Interviewer: The target is the ketopantoate reductase C-terminal domain-containing protein from Pseudomonas: MTQDIAGSQRHPPSNFAKTPIDEMGLPPHLLNELQVQLDKIHTDATHEMLVHDLIYAKGLLRGLEVGKVLPTSQCLNLLELIENAYVNRDAQLRHGTV

The starting nanobody, numbered sequentially, is: QVQLVESGGRLVQTGGSLRLSCAASGDTSRIFLTGWFRQAPGKEREFVAAIGRNLGNTYYADSVAGRFTISRDNAKNTVALQMNSLKPEDTAIYYCAAYAPLGLLPPLQYWGQGTQVTVSS

A model of the two together, with the target as the first chain:
Amino acid sequence: MTQDIAGSQRHPPSNFAKTPIDEMGLPPHLLNELQVQLDKIHTDATHEMLVHDLIYAKGLLRGLEVGKVLPTSQCLNLLELIENAYVNRDAQLRHGTV
Amino acid sequence: QVQLVESGGRLVQTGGSLRLSCAASGDTSRIFLTGWFRQAPGKEREFVAAIGRNLGNTYYADSVAGRFTISRDNAKNTVALQMNSLKPEDTAIYYCAAYAPLGLLPPLQYWGQGTQVTVSS
Repeated sequence: MTQDIAGSQRHPPSNFAKTPIDEMGLPPHLLNELQVQLDKIHTDATHEMLVHDLIYAKGLLRGLEVGKVLPTSQCLNLLELIENAYVNRDAQLRHGTV
Repeated sequence: QVQLVESGGRLVQTGGSLRLSCAASGDTSRIFLTGWFRQAPGKEREFVAAIGRNLGNTYYADSVAGRFTISRDNAKNTVALQMNSLKPEDTAIYYCAAYAPLGLLPPLQYWGQGTQVTVSS
């Protein structure tokens, strides 16, 4: 196994910047859950699945913000990560890799 | 309301360099991602590069990785695409795109009018 296991899983460091969610200082259980949601978005095979997983992840994040589990600035950064994952996957699905 | 205006497209020689710029105006405070798509004659529009506002994460299509660099100047509300080692297959209309949140729904997408890049042999 030659791939890096930085963070929570084997994820090739292709065109994404190396500002992974695990550098944000999140509590471990939140880090794990949010990483699971990002991984779903990165790998969704259809636009329908992608939209569903986007809405779920944003709802989770909204709950963390309303419950004051995370500060607003951190929630904005997490929202940016989730939205960017969606846009990138949507572009892949529309333009030929799947 | 967000308006995007691209500039910098022109004719260049193979192996040359070119810098595109995208100026955003209007209600830009909610934009979280800005980037570039391109469309060559007879082809579908394809993703080129994008940059996130808060984290500055960059994303590149495999076809341009290592040759193109996207950057952002938040003070000027501009995003630039530095294109090096240009090839004839980079010939296309380059479109700036920007994304803003829409509650829990997929984000709103805004497009510029495009700027022509032509790479000659």

Designer: All structures and binding outcomes here are computational predictions, with no measurements behind them.

Interviewer: What does P107Y in the binder's CDR3 do?

Designer: Predicted affinity is much lower. P107 rests against target Y86, and with tyrosine there the model finds no reliable binding arrangement. The large ring may fit poorly, or the loop may need proline's rigidity.

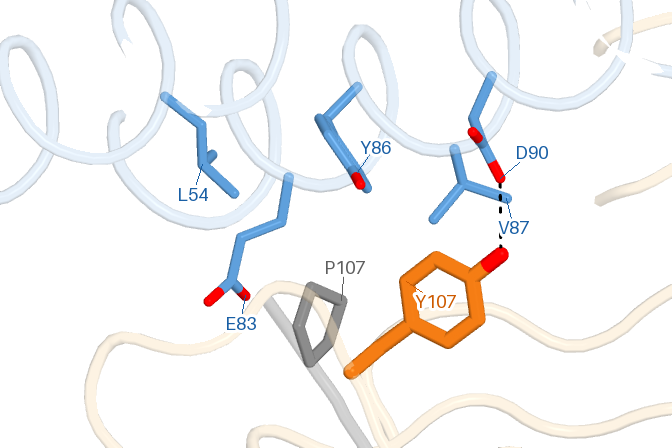
P107Y near target L54, Y86 and V87, with the old side chain gray, the new one orange and target residues blue. Throughout, dashed lines are the polar contacts of just the one model drawn; a bond that most other predictions lack is treated as absent in the text.

Interviewer: And leucine at that position, P107L?

Designer: It is strongly disfavored by the calculation. Leucine could in principle cover target Y86, yet the placement is again uncertain, so hydrophobicity alone seems insufficient.

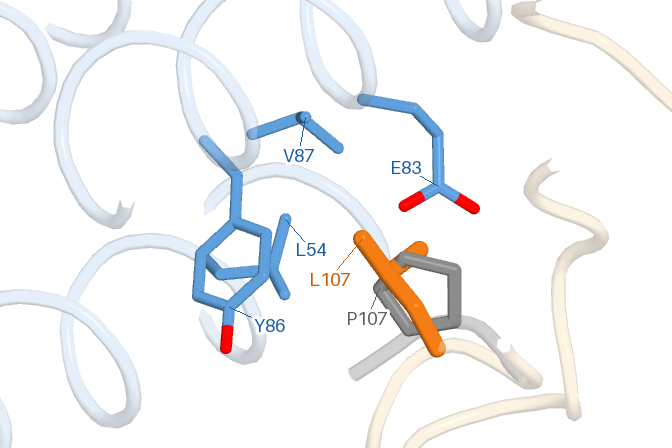
P107L overlaid on the earlier pose, near target L54, Y86 and V87.

Interviewer: How about L33I, Y99W and P106Y together?

Designer: This mutant is far less likely to bind, by the model. Binder L33 in CDR1 touches target N84 and V87, while in CDR3, Y99 meets V87 and P106 nestles against V51, L54 and Y86. Larger rings might crowd these surfaces, but without a dependable structure, no single substitution can be blamed.

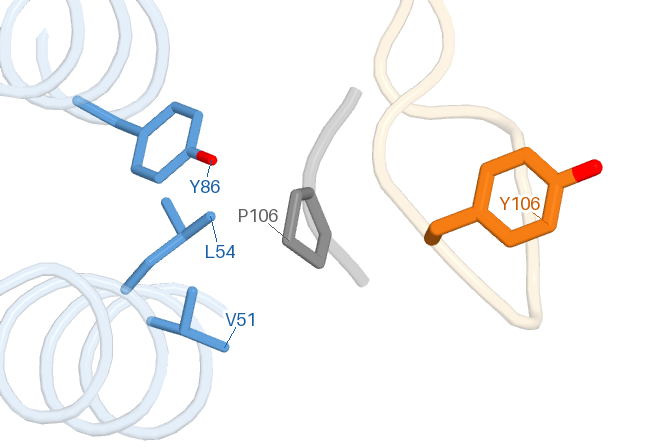
P106Y overlaid on the earlier pose, beside target V51, L54 and Y86.

Interviewer: What about L102P in CDR3?

Designer: It is computed to be very unfavorable, with no convincing pose. Binder L102 only grazes target K58, so lost packing explains little. Proline may distort the neighboring backbone, where binder G103 and L105 hydrogen-bond to that lysine.

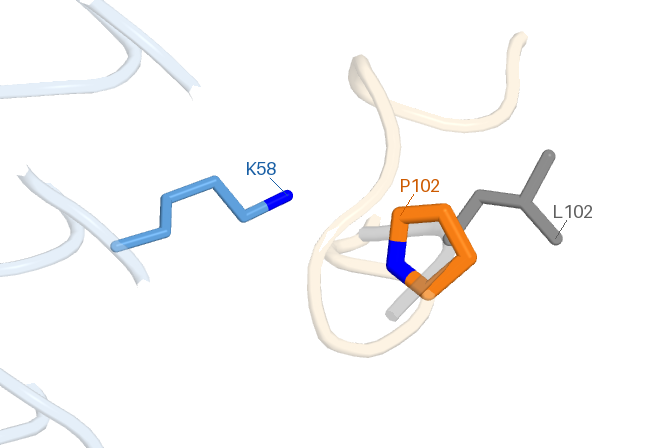
L102P beside target K58.

Interviewer: Suppose G56F in CDR2 is combined with L102F and L104R.

Designer: Predicted affinity is lower, and the binding mode is unclear. Binder G56 and L102 have marginal contact with target E80 and K58, respectively, while L104 lies against K58. Arginine could be repelled by that lysine, though either new phenylalanine might also interfere.

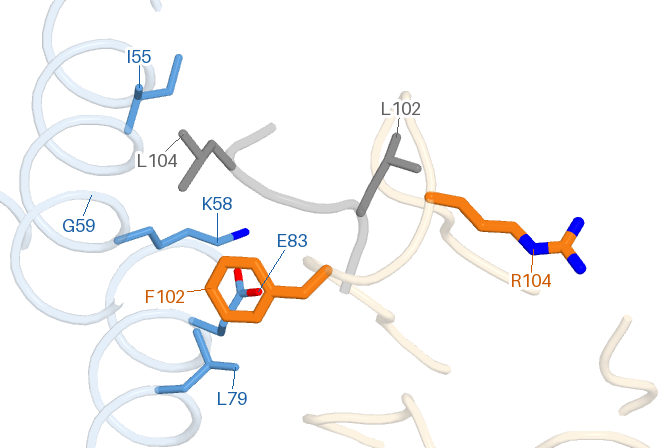
L102F and L104R overlaid on the earlier pose, near target I55, K58 and L79.

Interviewer: What happens with G52L, L105P and P107E?

Designer: The calculation heavily disfavors them and gives no trustworthy complex. Binder G52 in CDR2 just brushes target E80 and N84. Proline at 105 may upset the backbone hydrogen bond to target K58, and glutamate replaces the proline on target Y86 with a charge. Their separate effects are unknown.

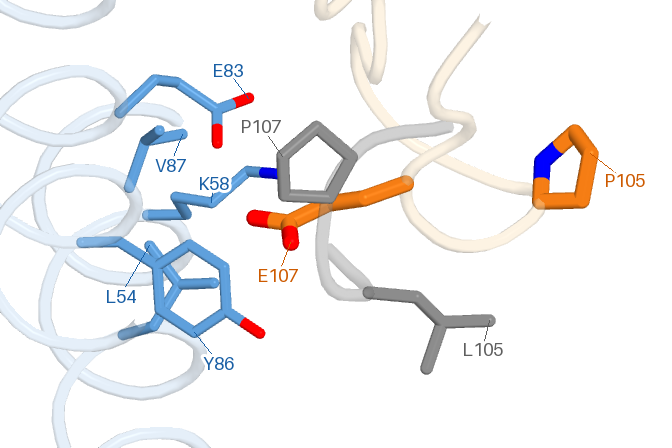
L105P and P107E overlaid on the earlier pose, near target K58, E83 and Y86.

Interviewer: Does adding a hydroxyl with F32Y in CDR1 matter?

Designer: Binding becomes much less likely, by the model. Binder F32 sits against target E83 and V87, whereas the tyrosine version cannot be placed reliably. The site may have little room for a polar tip.

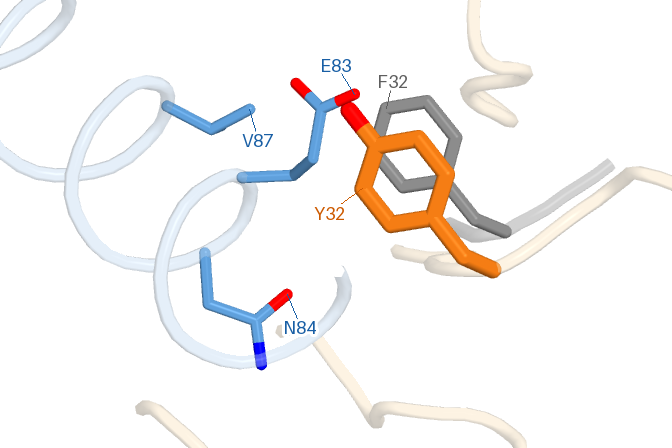
F32Y near target E83, N84 and V87.

Interviewer: And L33S next door?

Designer: Predicted affinity is essentially unchanged. Serine gives up leucine's packing on target N84 and V87 but hydrogen-bonds to N84, which binder F32 now also touches. The trade seems even, and the starting design remains the running best.

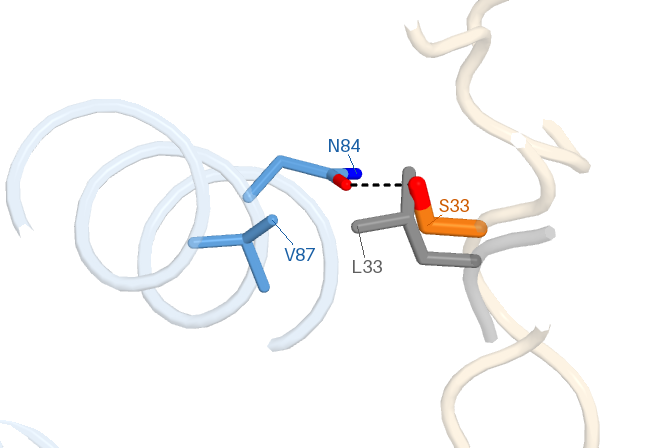
L33S beside target N84 and V87.

Interviewer: What does L105W do in CDR3?

Designer: It is computed to be highly unfavorable, and the pose becomes uncertain. Binder L105 engages target K58 through its backbone, so the contacts don't explain why the side chain matters. Tryptophan may disturb the loop's shape.

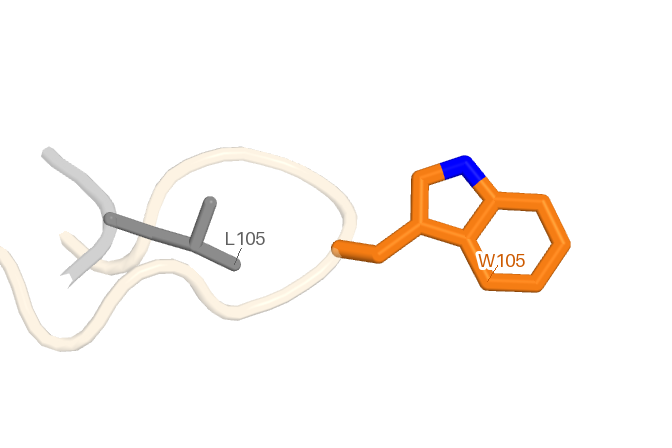
L105W overlaid on the earlier pose, with no target residue close enough to draw.

Interviewer: How does L104F fare?

Designer: It is favored by the calculation and becomes the running best. Leucine touches target K58, while phenylalanine extends to G59 and R62 as well. Its flat ring plausibly suits the exposed helix surface at glycine and the long stems of the basic residues, outweighing the contact lost between binder L33 and target N84.

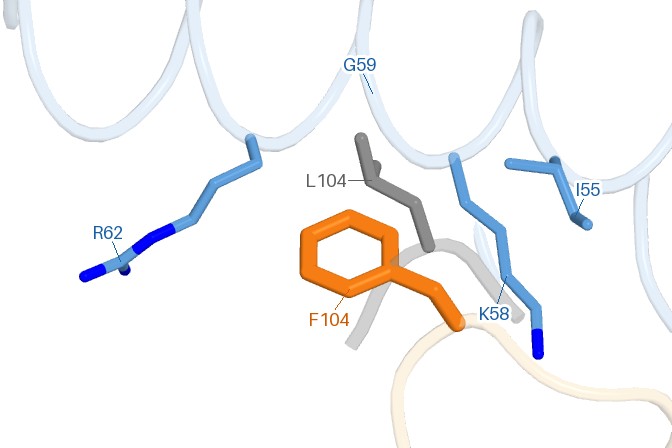
L104F among target I55, K58, G59 and R62.

Interviewer: With L104F carried forward, what about F32K?

Designer: Predicted affinity falls sharply, with no credible pose. Lysine might be expected to pair with target E83, but it removes the ring covering E83 and V87. As with tyrosine, a more polar replacement seems ill suited here.

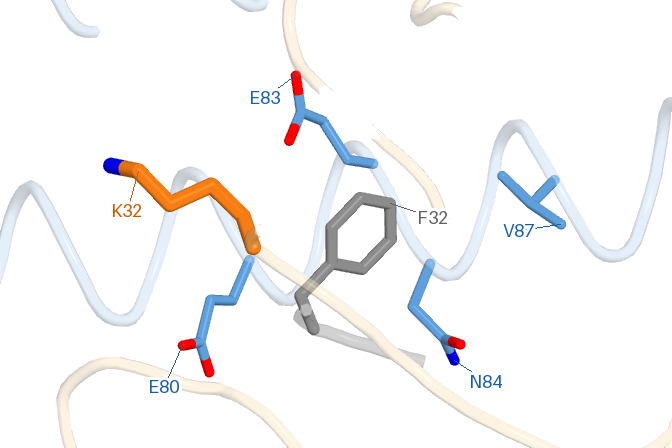
F32K near target E80, E83, N84 and V87.

Interviewer: And G52D?

Designer: That mutant is much less likely to bind, by the model. Its placement is unresolved, but the glycine lies near target E80 and N84, so aspartate probably brings like charges together.

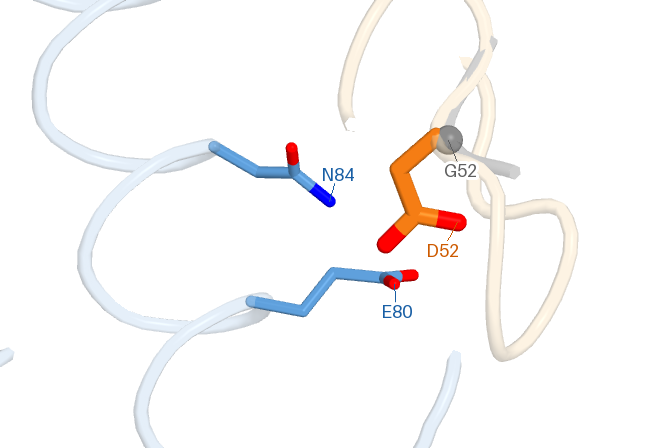
G52D overlaid on the earlier pose, beside target E80 and N84.

Interviewer: What about methionine at 107, P107M?

Designer: The calculation strongly disfavors it, again without a reliable structure. Even a flexible hydrophobic chain cannot stand in for proline against target Y86. Every replacement tried fares badly, suggesting that proline's compact shape or backbone constraint matters.

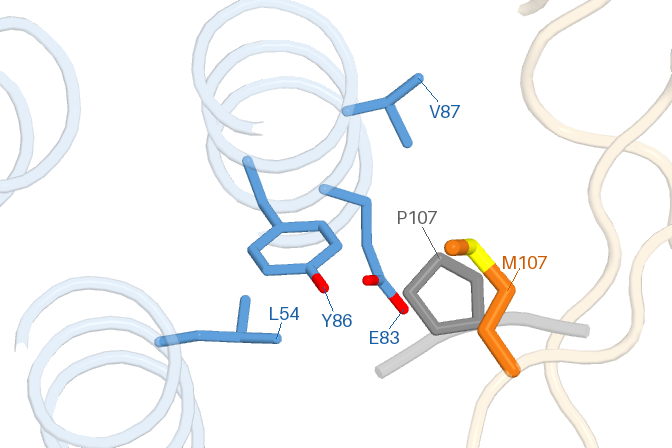
P107M overlaid on the earlier pose, near target L54, Y86 and V87.

Interviewer: How does L55R in CDR2 turn out?

Designer: Predicted affinity is far lower. Leucine lies across target N77, E80 and L81. Arginine keeps the backbone hydrogen bond to E80, but of that packing retains only N77. The binder shifts, and its F32 leaves target V87. New contacts from binder L33 to target N84 and framework F47 to target F16 apparently cannot compensate.

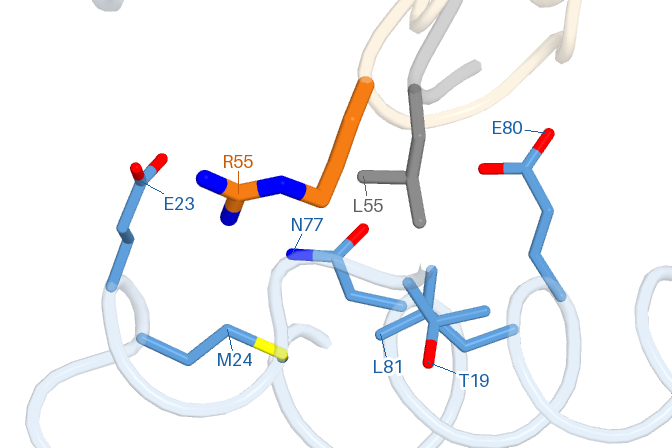
L55R near target N77, E80 and L81.

Interviewer: Take L55S with Y99V and P101R in CDR3.

Designer: The combination is computed to be unfavorable. Serine hydrogen-bonds to target E80 but loses leucine's packing, while valine still touches target V87. Unlike the proline, which skims target E83, arginine forms a salt bridge with it and reaches L79.

The pose moves, however. Binder F32 and L33 leave target V87, and binder N54 loses its backbone hydrogen bond to target E80. Binder L33 now meets target E80 and N84, and framework F37 meets V87. Losing L55 may again be costly, though its effect isn't isolated.

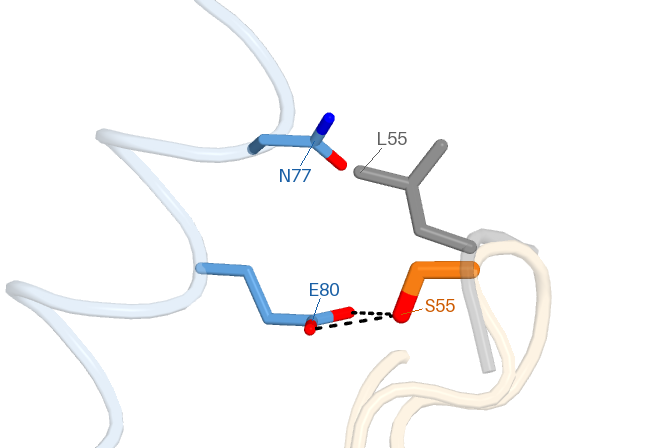
L55S near target N77 and E80, with the old binder overlaid on the new pose.

Interviewer: What about L33K, G52L and P101K?

Designer: Predicted affinity is much higher, making this the running best. The pose shifts, and binder K33 exchanges leucine's contact with target V87 for hydrogen bonds to N84 and N88, plus packing on N84. Binder L52 settles against target E80 and N84, which glycine hardly reaches, and binder K101 lies along target L79 and E83.

Lysine's long stem and hydrogen-bonding tip seem well matched to this acidic, amide-rich helix, but no substitution can claim the gain alone. G52L also appears in an earlier, strongly disfavored mutant, so its companions evidently matter.

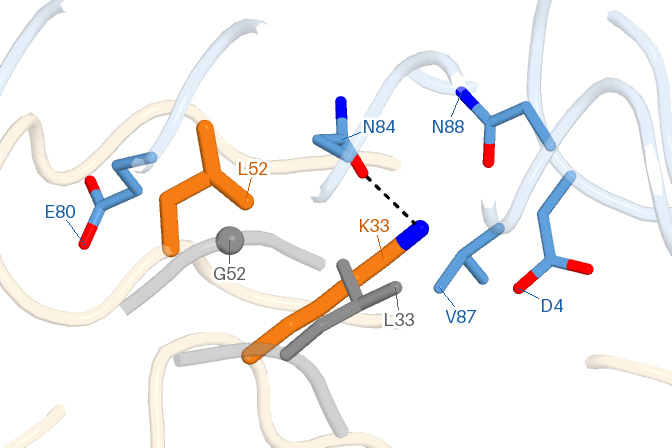
L33K and G52L near target E80, N84, V87 and N88.

Interviewer: Which design is best overall?

Designer: The one carrying L33K, G52L, P101K and L104F. Its interface is confidently modelled, and its predicted affinity is far above the starting design's: QVQLVESGGRLVQTGGSLRLSCAASGDTSRIFKTGWFRQAPGKEREFVAAILRNLGNTYYADSVAGRFTISRDNAKNTVALQMNSLKPEDTAIYYCAAYAKLGFLPPLQYWGQGTQVTVSS

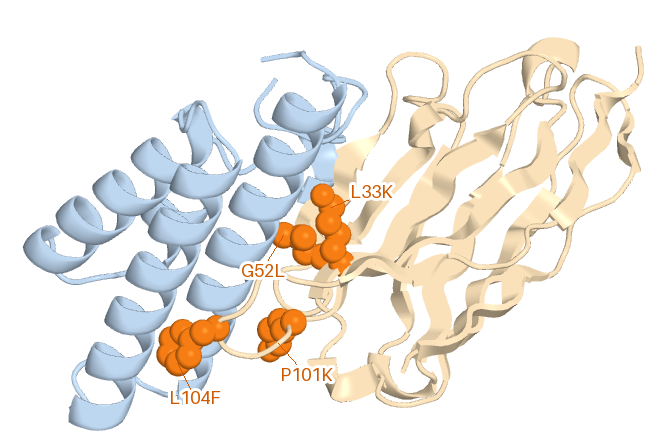
The final complex, with the target pale blue, the binder pale orange and side chains that differ from the start as orange spheres.

Interviewer: What does this target want from a binder?

Designer: The predictions favor coverage of two helical stretches, target V51 to R62 and N77 to N88. In CDR3, that means compact prolines at 106 and 107 against target Y86, an aromatic ring at 104 over target K58 and R62, and an undisturbed backbone hydrogen-bonding to K58.

Along the second stretch, they favor keeping binder F32 and Y99 on target V87, L55 on target N77 and L81, and the CDR2 backbone bonded to target E80. As a set, they also favor lysines at binder 33 and 101 with leucine at 52, engaging target L79 through N88.

The calculation argues against replacing binder P107, polar substitutes for F32 or L55, an acid at 52, proline at 102 and tryptophan at 105. Here, an opposite charge nearby does not seem to repay the loss of close hydrophobic packing.